Designing a nanobody against an XRE family transcriptional regulator

How do you hold on to a surface that is part grease and part charge? That is the problem posed by our site on an XRE family transcriptional regulator from Oceanospirillales. It is mostly helical, and it sets glutamates right beside aromatic and aliphatic side chains. A binder has to cover the nonpolar parts without stranding polar groups away from water.

Here is the target: MGQLDTTRRSHVYELLKENAIGPEELAYCLGKEPKVMNAMLRQGSHLHISDDLARQIEQAFSKPAYWLDGELDSHDEPGSVTQH

And here is the starting nanobody: QVQLVESGGGLVQPGGSLRLSCAASGSRRRILLMGWYRQAPGKQRELVAHITIINITNYADSVKGRFTISRDNAKNTVYLQMNSLKPEDTAVYYCNEERVYFDSDGYRYYRAGDSWGQGTQVTVSS

Predicted starting complex, target first:
Amino acid sequence: MGQLDTTRRSHVYELLKENAIGPEELAYCLGKEPKVMNAMLRQGSHLHISDDLARQIEQAFSKPAYWLDGELDSHDEPGSVTQH
Amino acid sequence: QVQLVESGGGLVQPGGSLRLSCAASGSRRRILLMGWYRQAPGKQRELVAHITIINITNYADSVKGRFTISRDNAKNTVYLQMNSLKPEDTAVYYCNEERVYFDSDGYRYYRAGDSWGQGTQVTVSS
């Protein structure tokens, strides 16, 4: 649970940096409350990034589905797992 | 380095309609916030309408109910349907990738990006 939210949050921050926008602008463009988005994306937040929101963010940045969730095999997988 | 190409302008009688198009290229990402602006002779460029990636829209009071902004995300293209046109709608119309900022009091501010196209002339006269 915490790992998925951590992975999602990290990828969202990368998108924000690449596009030079902040959490409030993202919230506005997605029809979400800026304060909720800030709380959700804050480092160390315990708030979950829902599957629905993850899919919306991926679509907004033209990423394939589950892009925010990817790279699970690069962190703490004891064997090798290849995803295609 | 988004390139913006406006089209669809022309000469029309009062009460007529026009549909403007704004094609954005030079980037594979979708534009999160796109706006239409207009500039009449002797006046400052003003925001007419904008639309988010999920079709949340906002309109200037002067065009509300007459203009409709829409988008086709697959084509990275934004449209402005202008109905019930009036002589005061005469202007060069531009599209722009916008930014939105929030101040500490929670007010939203919109700012046009630096990249402008040539615009498309709309002239409403008898």

Every structure and every effect on binding that follows is a computer prediction, and none is measured. Residues are numbered sequentially along each chain, with no antibody numbering scheme, and mutations always belong to the binder.

At the start, the binder's CDR1 lies against target C29, A60 and F61, with hydrogen bonds to N19 and S62. CDR2 meets target Y28, C29, L30 and A60, while CDR3 runs from target A20 across E25 and Y28 to P34.

1. Where R28K+I53R is made, the binder's predicted affinity slips. Beforehand, binder R28 in CDR1 only grazes target S62, and I53 in CDR2 rests on target A60. The variant cannot be placed reliably, so we have no new contacts to read. A charged arginine may be a poor partner for alanine's methyl group, but either mutation could be responsible. We keep the starting design.

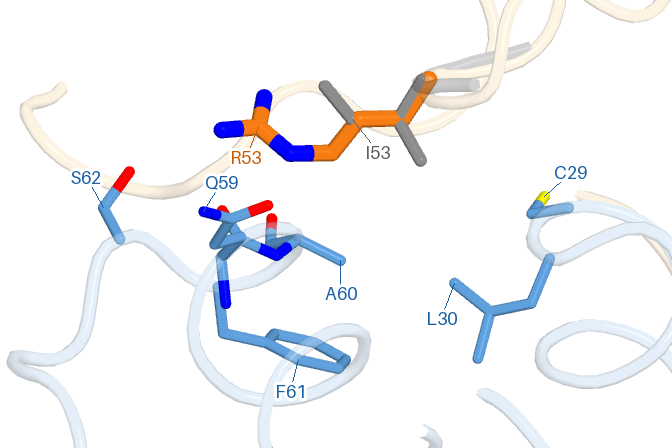
I53R, overlaid on the earlier design's pose near target L30, A60 and F61, with the old side chain gray, the new one orange and target residues blue. Dashes in these pictures mark polar contacts in a single prediction; a bond that most other predictions lack is treated as absent in the text.

2. In the L32W+Y110F variant, the bond with the target is predicted to be stronger than in the starting design. Leucine 32 in CDR1 sits against target C29, A60 and F61; tryptophan keeps those and also reaches I21 and L26. The larger ring plausibly fills this hydrophobic patch better. In CDR3, F110 gives up the tyrosine's hydrogen bond to target Y28 but still lies against it. Elsewhere, binder R30 gains a hydrogen bond to the backbone of target F61, while I53 loosens from target A60 and R99 from target I21. The mutations share the credit, and this becomes the best design so far.

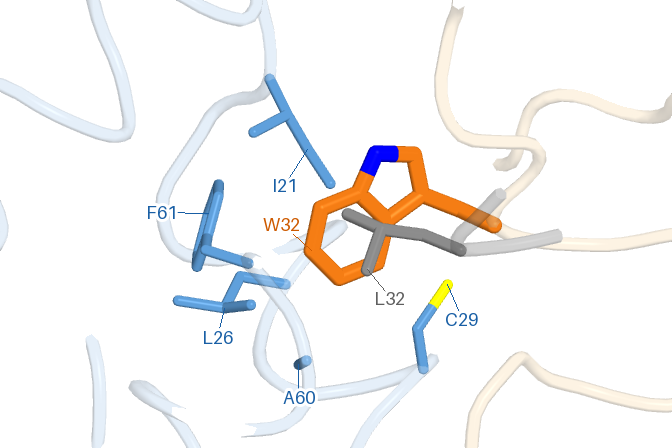
L32W among target I21, L26, C29, A60 and F61.

3. The thing to know about I56Y+F102R is that it is predicted to weaken the interaction greatly. Binder I56 in CDR2 had been leaning on target L30, and F102 in CDR3 on target E24 and P34. You might expect arginine to pair with that glutamate, but no dependable arrangement emerges. Losing the phenyl ring beside the proline, or crowding the leucine with a tyrosine, could explain it. We drop both.

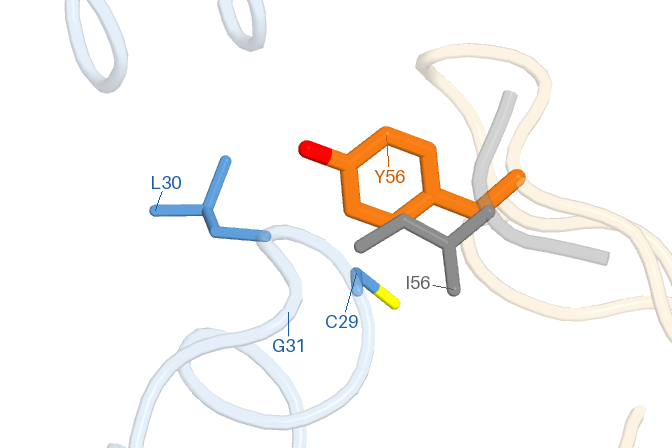
I56Y beside target C29, L30 and G31.

4. Modeling suggests that, with L33K+I53H, the binder loses much of its affinity. Binder L33 in CDR1 had rested against target Y28, while I53 only brushed target A60. Where the variant sits is uncertain. Both mutations put polar groups in place of hydrocarbon, and I suspect that shedding their water costs more than this surface repays. Neither is kept.

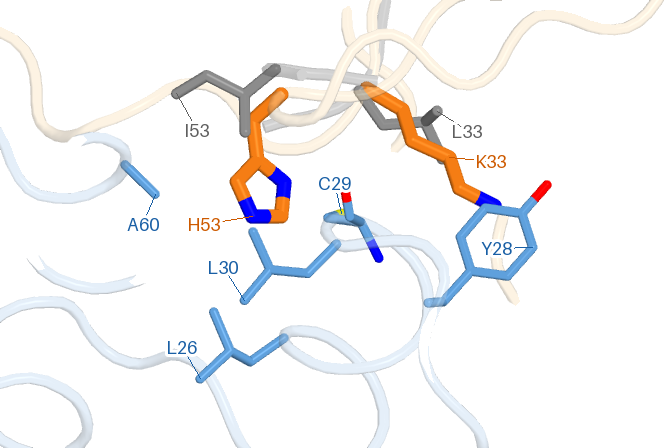
L33K and I53H, overlaid on the earlier design's pose near target Y28, C29 and A60.

5. Swap in T52L+I56L+R99N+F102R and we end up with a far weaker predicted binder. Look at what is at stake. Binder T52 in CDR2 hydrogen-bonds to the backbone of target C29, and R99 in CDR3 both bonds to the backbone of target A20 and forms a salt bridge with E25. Leucine has no hydroxyl, and asparagine lacks arginine's reach and charge. The contacts of binder I56 with target L30, and of F102 with target E24 and P34, are also in play. With no trustworthy structure we cannot divide the blame, and we discard the set.

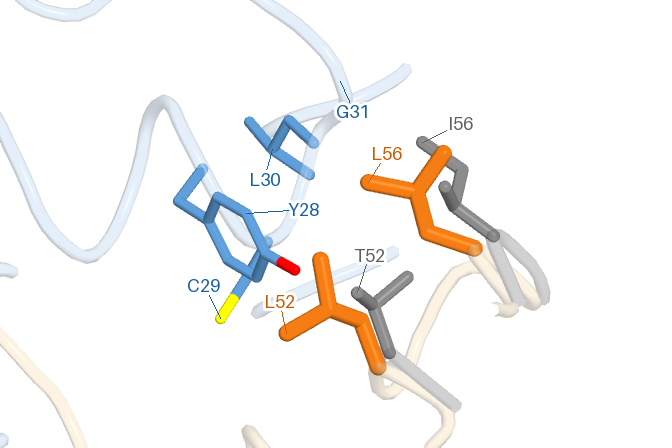
T52L and I56L, overlaid on the earlier design's pose near target Y28, C29, L30 and G31.

6. Where I53Y+V100T is made, computed affinity falls sharply. Binder V100 in CDR3 had nestled against target E25 and Y28, with its backbone hydrogen-bonded to E25. Threonine is nearly the same shape, but trades a methyl for a hydroxyl that may go unsatisfied. Tyrosine also adds bulk at binder position 53, which hardly reached target A60. The variant's placement is too uncertain to test either idea, and we leave it behind.

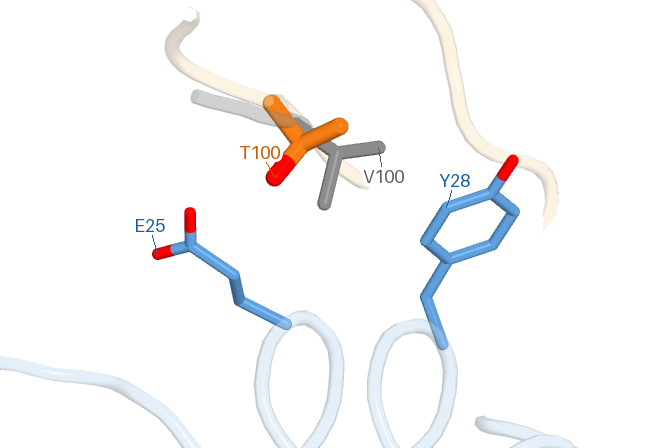
V100T, overlaid on the earlier design's pose beside target E25 and Y28.

7. In the R30I+R99H variant, predicted binding is stronger than in the best design so far. Binder R30 in CDR1 had hydrogen-bonded to target S62 and to the backbone of A60 and F61; isoleucine simply lies against F61. Binder H99 makes a hydrogen bond to target E25, but loses arginine's salt bridge and its bond to the backbone of target A20. So polar contacts disappear and the design still improves, which the contacts alone do not explain. Perhaps a compact hydrophobe beside the phenylalanine costs less to hold in place than a flexible arginine. We carry both mutations forward.

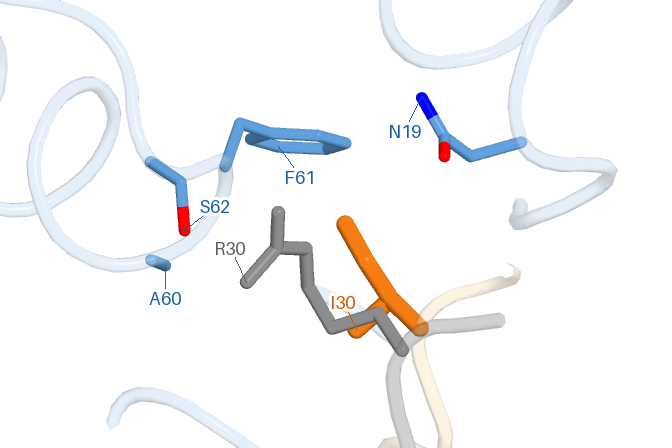
R30I near target N19, A60, F61 and S62.

8. The thing to know about I54M+I56R+V100I+F110Y is that, in the model, it severely weakens the interaction. In CDR2, binder I54 had pressed against target L30, with I56 at the fringe of L30 and G31. In CDR3, V100 and F110 both met target Y28. The variant has no well-defined binding position. Tyrosine at 110 was compatible with the starting complex, so I would look first at the other mutations, which lengthen side chains and may crowd the interface. None is retained.

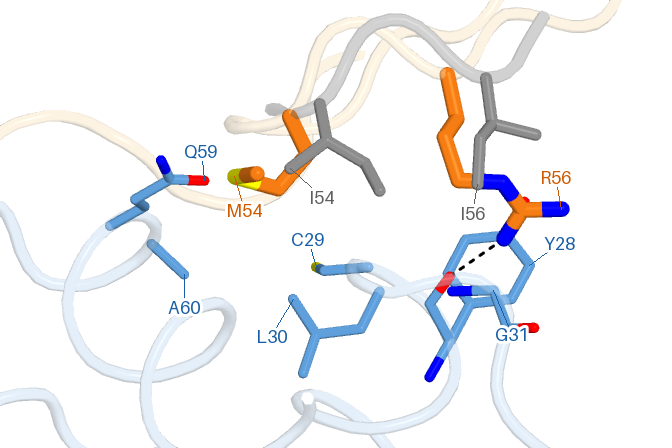
I54M and I56R near target C29, L30 and G31.

9. Modeling suggests that, with I30T+L33Y+I53E+V100H, the binder suffers a large loss of affinity. These binder positions had offered plain hydrocarbon: I30 to target F61, L33 and V100 to target Y28, and I53, faintly, to target A60. Every replacement adds a polar group, and the glutamate brings negative charge toward an already acidic site. That is a plausible reason, though no reliable complex is available to check it. The best design so far stands.

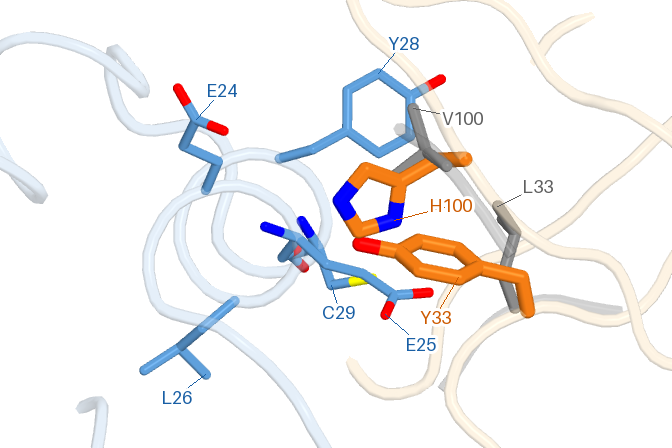
L33Y and V100H, overlaid on the earlier design's pose near target E25, Y28 and C29.

10. Swap in H50W+N58E+E98P+H99R and we get a much stronger predicted binder. In CDR2, W50 keeps the hydrogen bond that histidine made to target Y28, and E58 adds one where asparagine had no lasting contact. Binder R108 now bonds to that tyrosine too. In CDR3, the returning R99 restores the salt bridge to target E25 and the bond to the backbone of target A20. Binder position 98 only skims target E25 before and after, but proline removes a negative charge near that glutamate and may stiffen the loop. No single mutation can claim the gain, and all four go forward.

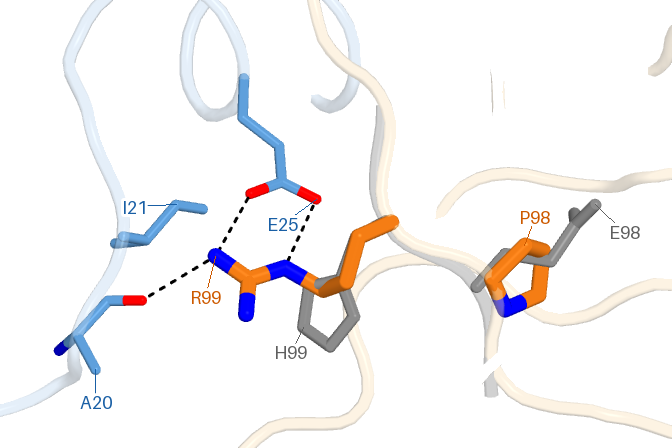
H99R and E98P near target A20, I21 and E25.

11. Where I30R+W32L+W50H+Y107R is made, predicted affinity drops. Binder L32 no longer reaches target I21 and L26, and R30 exchanges isoleucine's contact with target F61 for glancing ones with Q59, A60 and S62. Binder H50 still bonds to target Y28, but L33 loses its contact there and R108 its hydrogen bond. Position 107 in CDR3 has no steady contact either way. Binder R29 and T52 pick up contacts with target N19 and Y28, respectively, apparently too little to compensate. We keep the best design so far.

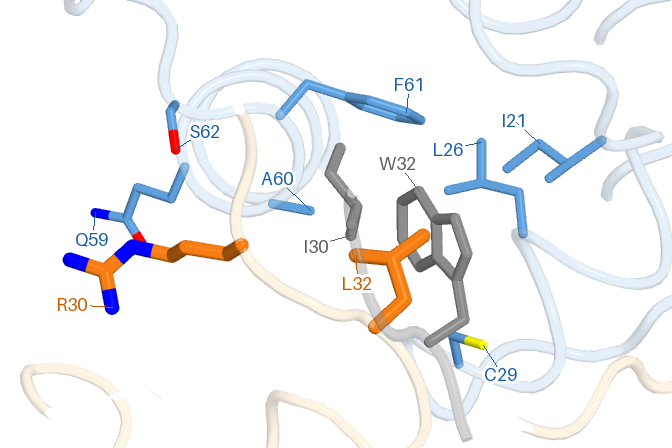
W32L and I30R near target I21, L26, A60, F61 and S62.

12. In the W32L+I53T variant, the modeled bond with the target is weaker than in the best design so far. This time binder L32 touches target I21, C29 and A60, but misses L26 and F61. Binder position 53 is marginal as isoleucine and remains so as threonine, just brushing target A60. The thinner coverage of the hydrophobic patch seems the likelier cause, and neither mutation stays.

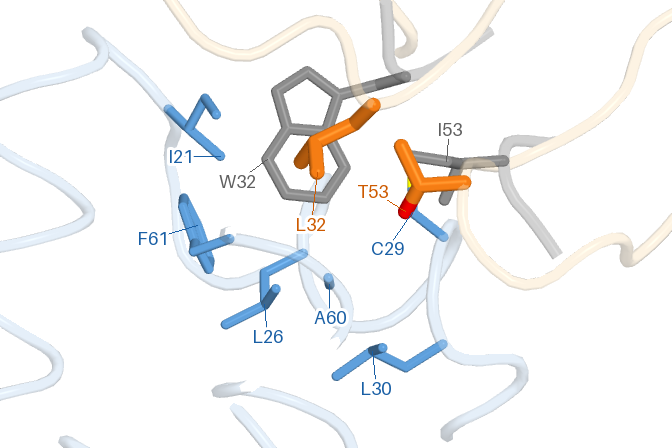
W32L and I53T near target I21, L26, C29, A60 and F61.

13. The thing to know about W32L+A112R is that it is expected to weaken the interaction substantially. Binder L32 now meets target I21, C29 and F61, leaving L26 and A60. It seems able to cover only part of the patch that tryptophan spans. Binder I30 gains a backbone hydrogen bond to target N19, and I53 settles against target A60. Position 112 in CDR3 makes no lasting contact as alanine or arginine, so the contacts do not fully explain the size of the loss. We set the pair aside.

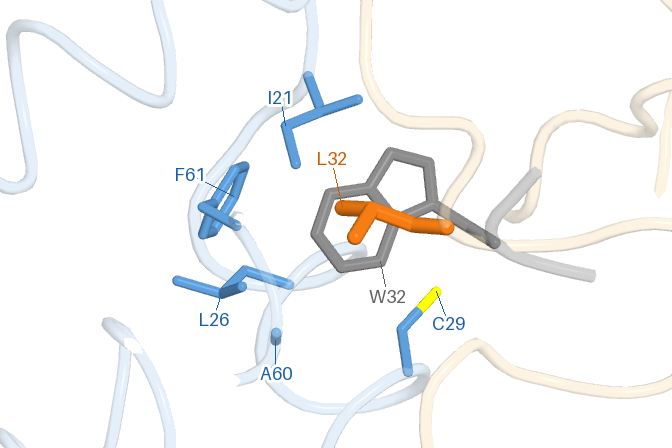
W32L against target I21, L26, C29, A60 and F61.

14. Modeling suggests that, with I30Y+I53L+F102D+F110I, the binder's affinity drops steeply. Binder F102 had covered target E24, Y28 and P34, and F110 had lain against Y28. Both rings go, and aspartate could be repelled by E24. Binder I30, against target F61, and the peripheral I53 change as well. The variant's position cannot be pinned down, so these remain suspicions, and we adopt none of it.

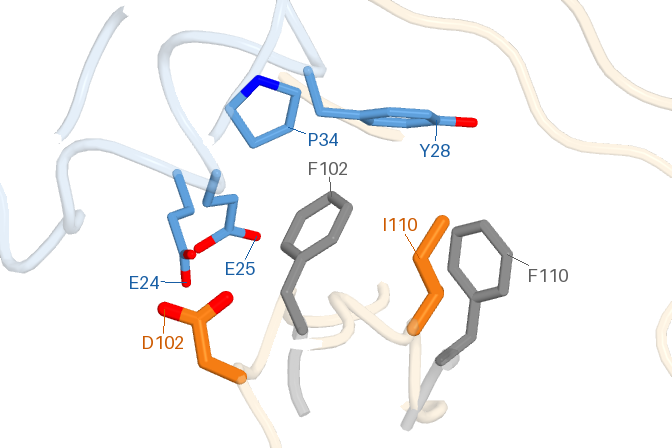
F102D and F110I, overlaid on the earlier design's pose near target E24, E25, Y28 and P34.

15. Swap in W32L+W50H and the result is a far weaker predicted binder. Binder L32 holds only target C29 and A60. Binder H50 preserves the hydrogen bond to target Y28 and T52 moves against that ring, but L33 loses its contact there and R108 its bond. Those losses also accompanied W50H in design 11, hinting that W50 helps organize its neighbors. Design 11 contains both of these mutations yet loses less, so context evidently matters. Both tryptophans stay.

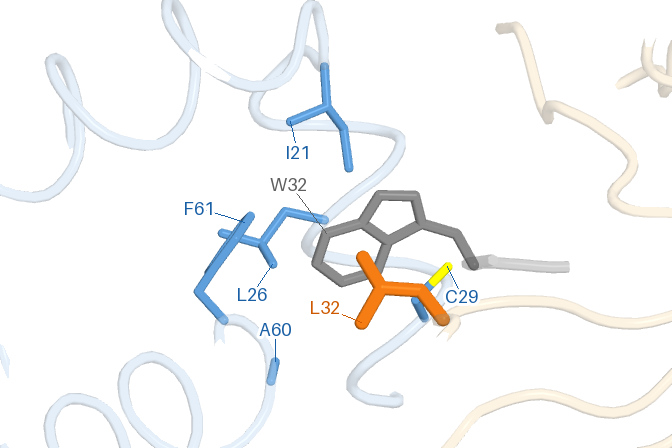
W32L with target I21, L26, C29, A60 and F61.

16. Where R99I+F110L is made, computed affinity plunges. Binder I99 scarcely reaches target E25, and can supply neither the salt bridge nor the side-chain bond to the backbone of target A20. Neighboring V100 loses its backbone hydrogen bond to target E25, and L110 makes no steady contact where phenylalanine met target Y28. Histidine at 99 could at least bond to the glutamate, so a polar partner probably matters here, though the lost ring may matter too. We keep neither mutation.

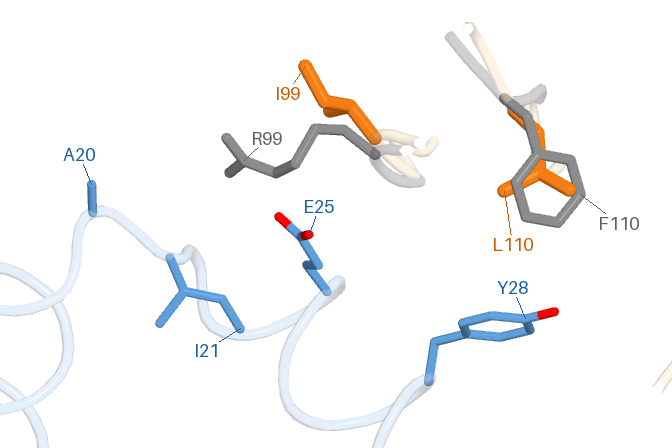
R99I and F110L near target A20, I21, E25 and Y28.

The best design overall is design 10, which differs from the start by R30I+L32W+H50W+N58E+E98P+Y110F. It is predicted to bind far better than the starting nanobody, and its interface is modeled with confidence.

Its sequence is: QVQLVESGGGLVQPGGSLRLSCAASGSRRIIWLMGWYRQAPGKQRELVAWITIINITEYADSVKGRFTISRDNAKNTVYLQMNSLKPEDTAVYYCNEPRVYFDSDGYRYFRAGDSWGQGTQVTVSS

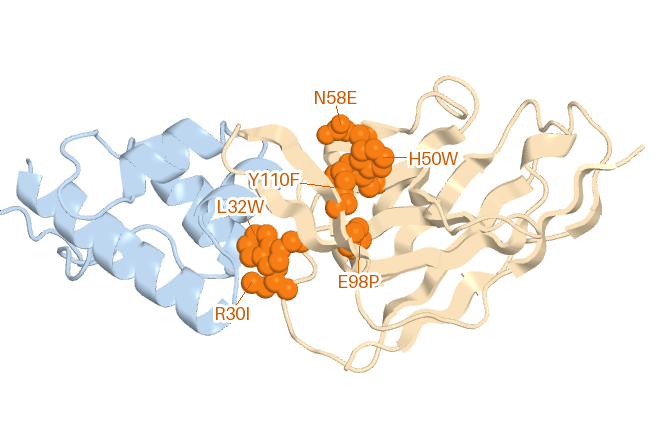
The whole final complex, with the target pale blue, the binder pale orange and side chains that differ from the start as orange spheres.

So what does this target want? Remember that these mutations all came in groups, so single-position preferences are inferences. First, the predictions favor a large aromatic at binder position 32, spanning target I21, L26, C29, A60 and F61, with a compact hydrophobe at 30 beside F61. Second, they favor surrounding target Y28, with hydrogen bonds from binder W50, E58 and R108 and nonpolar contact from L33, V100, F102 and F110. Third, they favor a hydrogen-bonding partner for target E25 at binder position 99, where arginine adds a salt bridge and reaches the backbone of target A20. Along the edge, the best design keeps binder T52 bonded to the backbone of target C29, and I54 against target L30.

As for what to avoid, the predictions go against designs that shrink W32, remove the rings at 102 or 110, put a purely nonpolar side chain at 99, or bring polar groups to 33 and 100. No design that replaces I53 or I56 comes out ahead either. The favored binder meets the greasy patch with well-fitted hydrophobes and aims its polar groups at the glutamate, the tyrosine and the exposed backbone.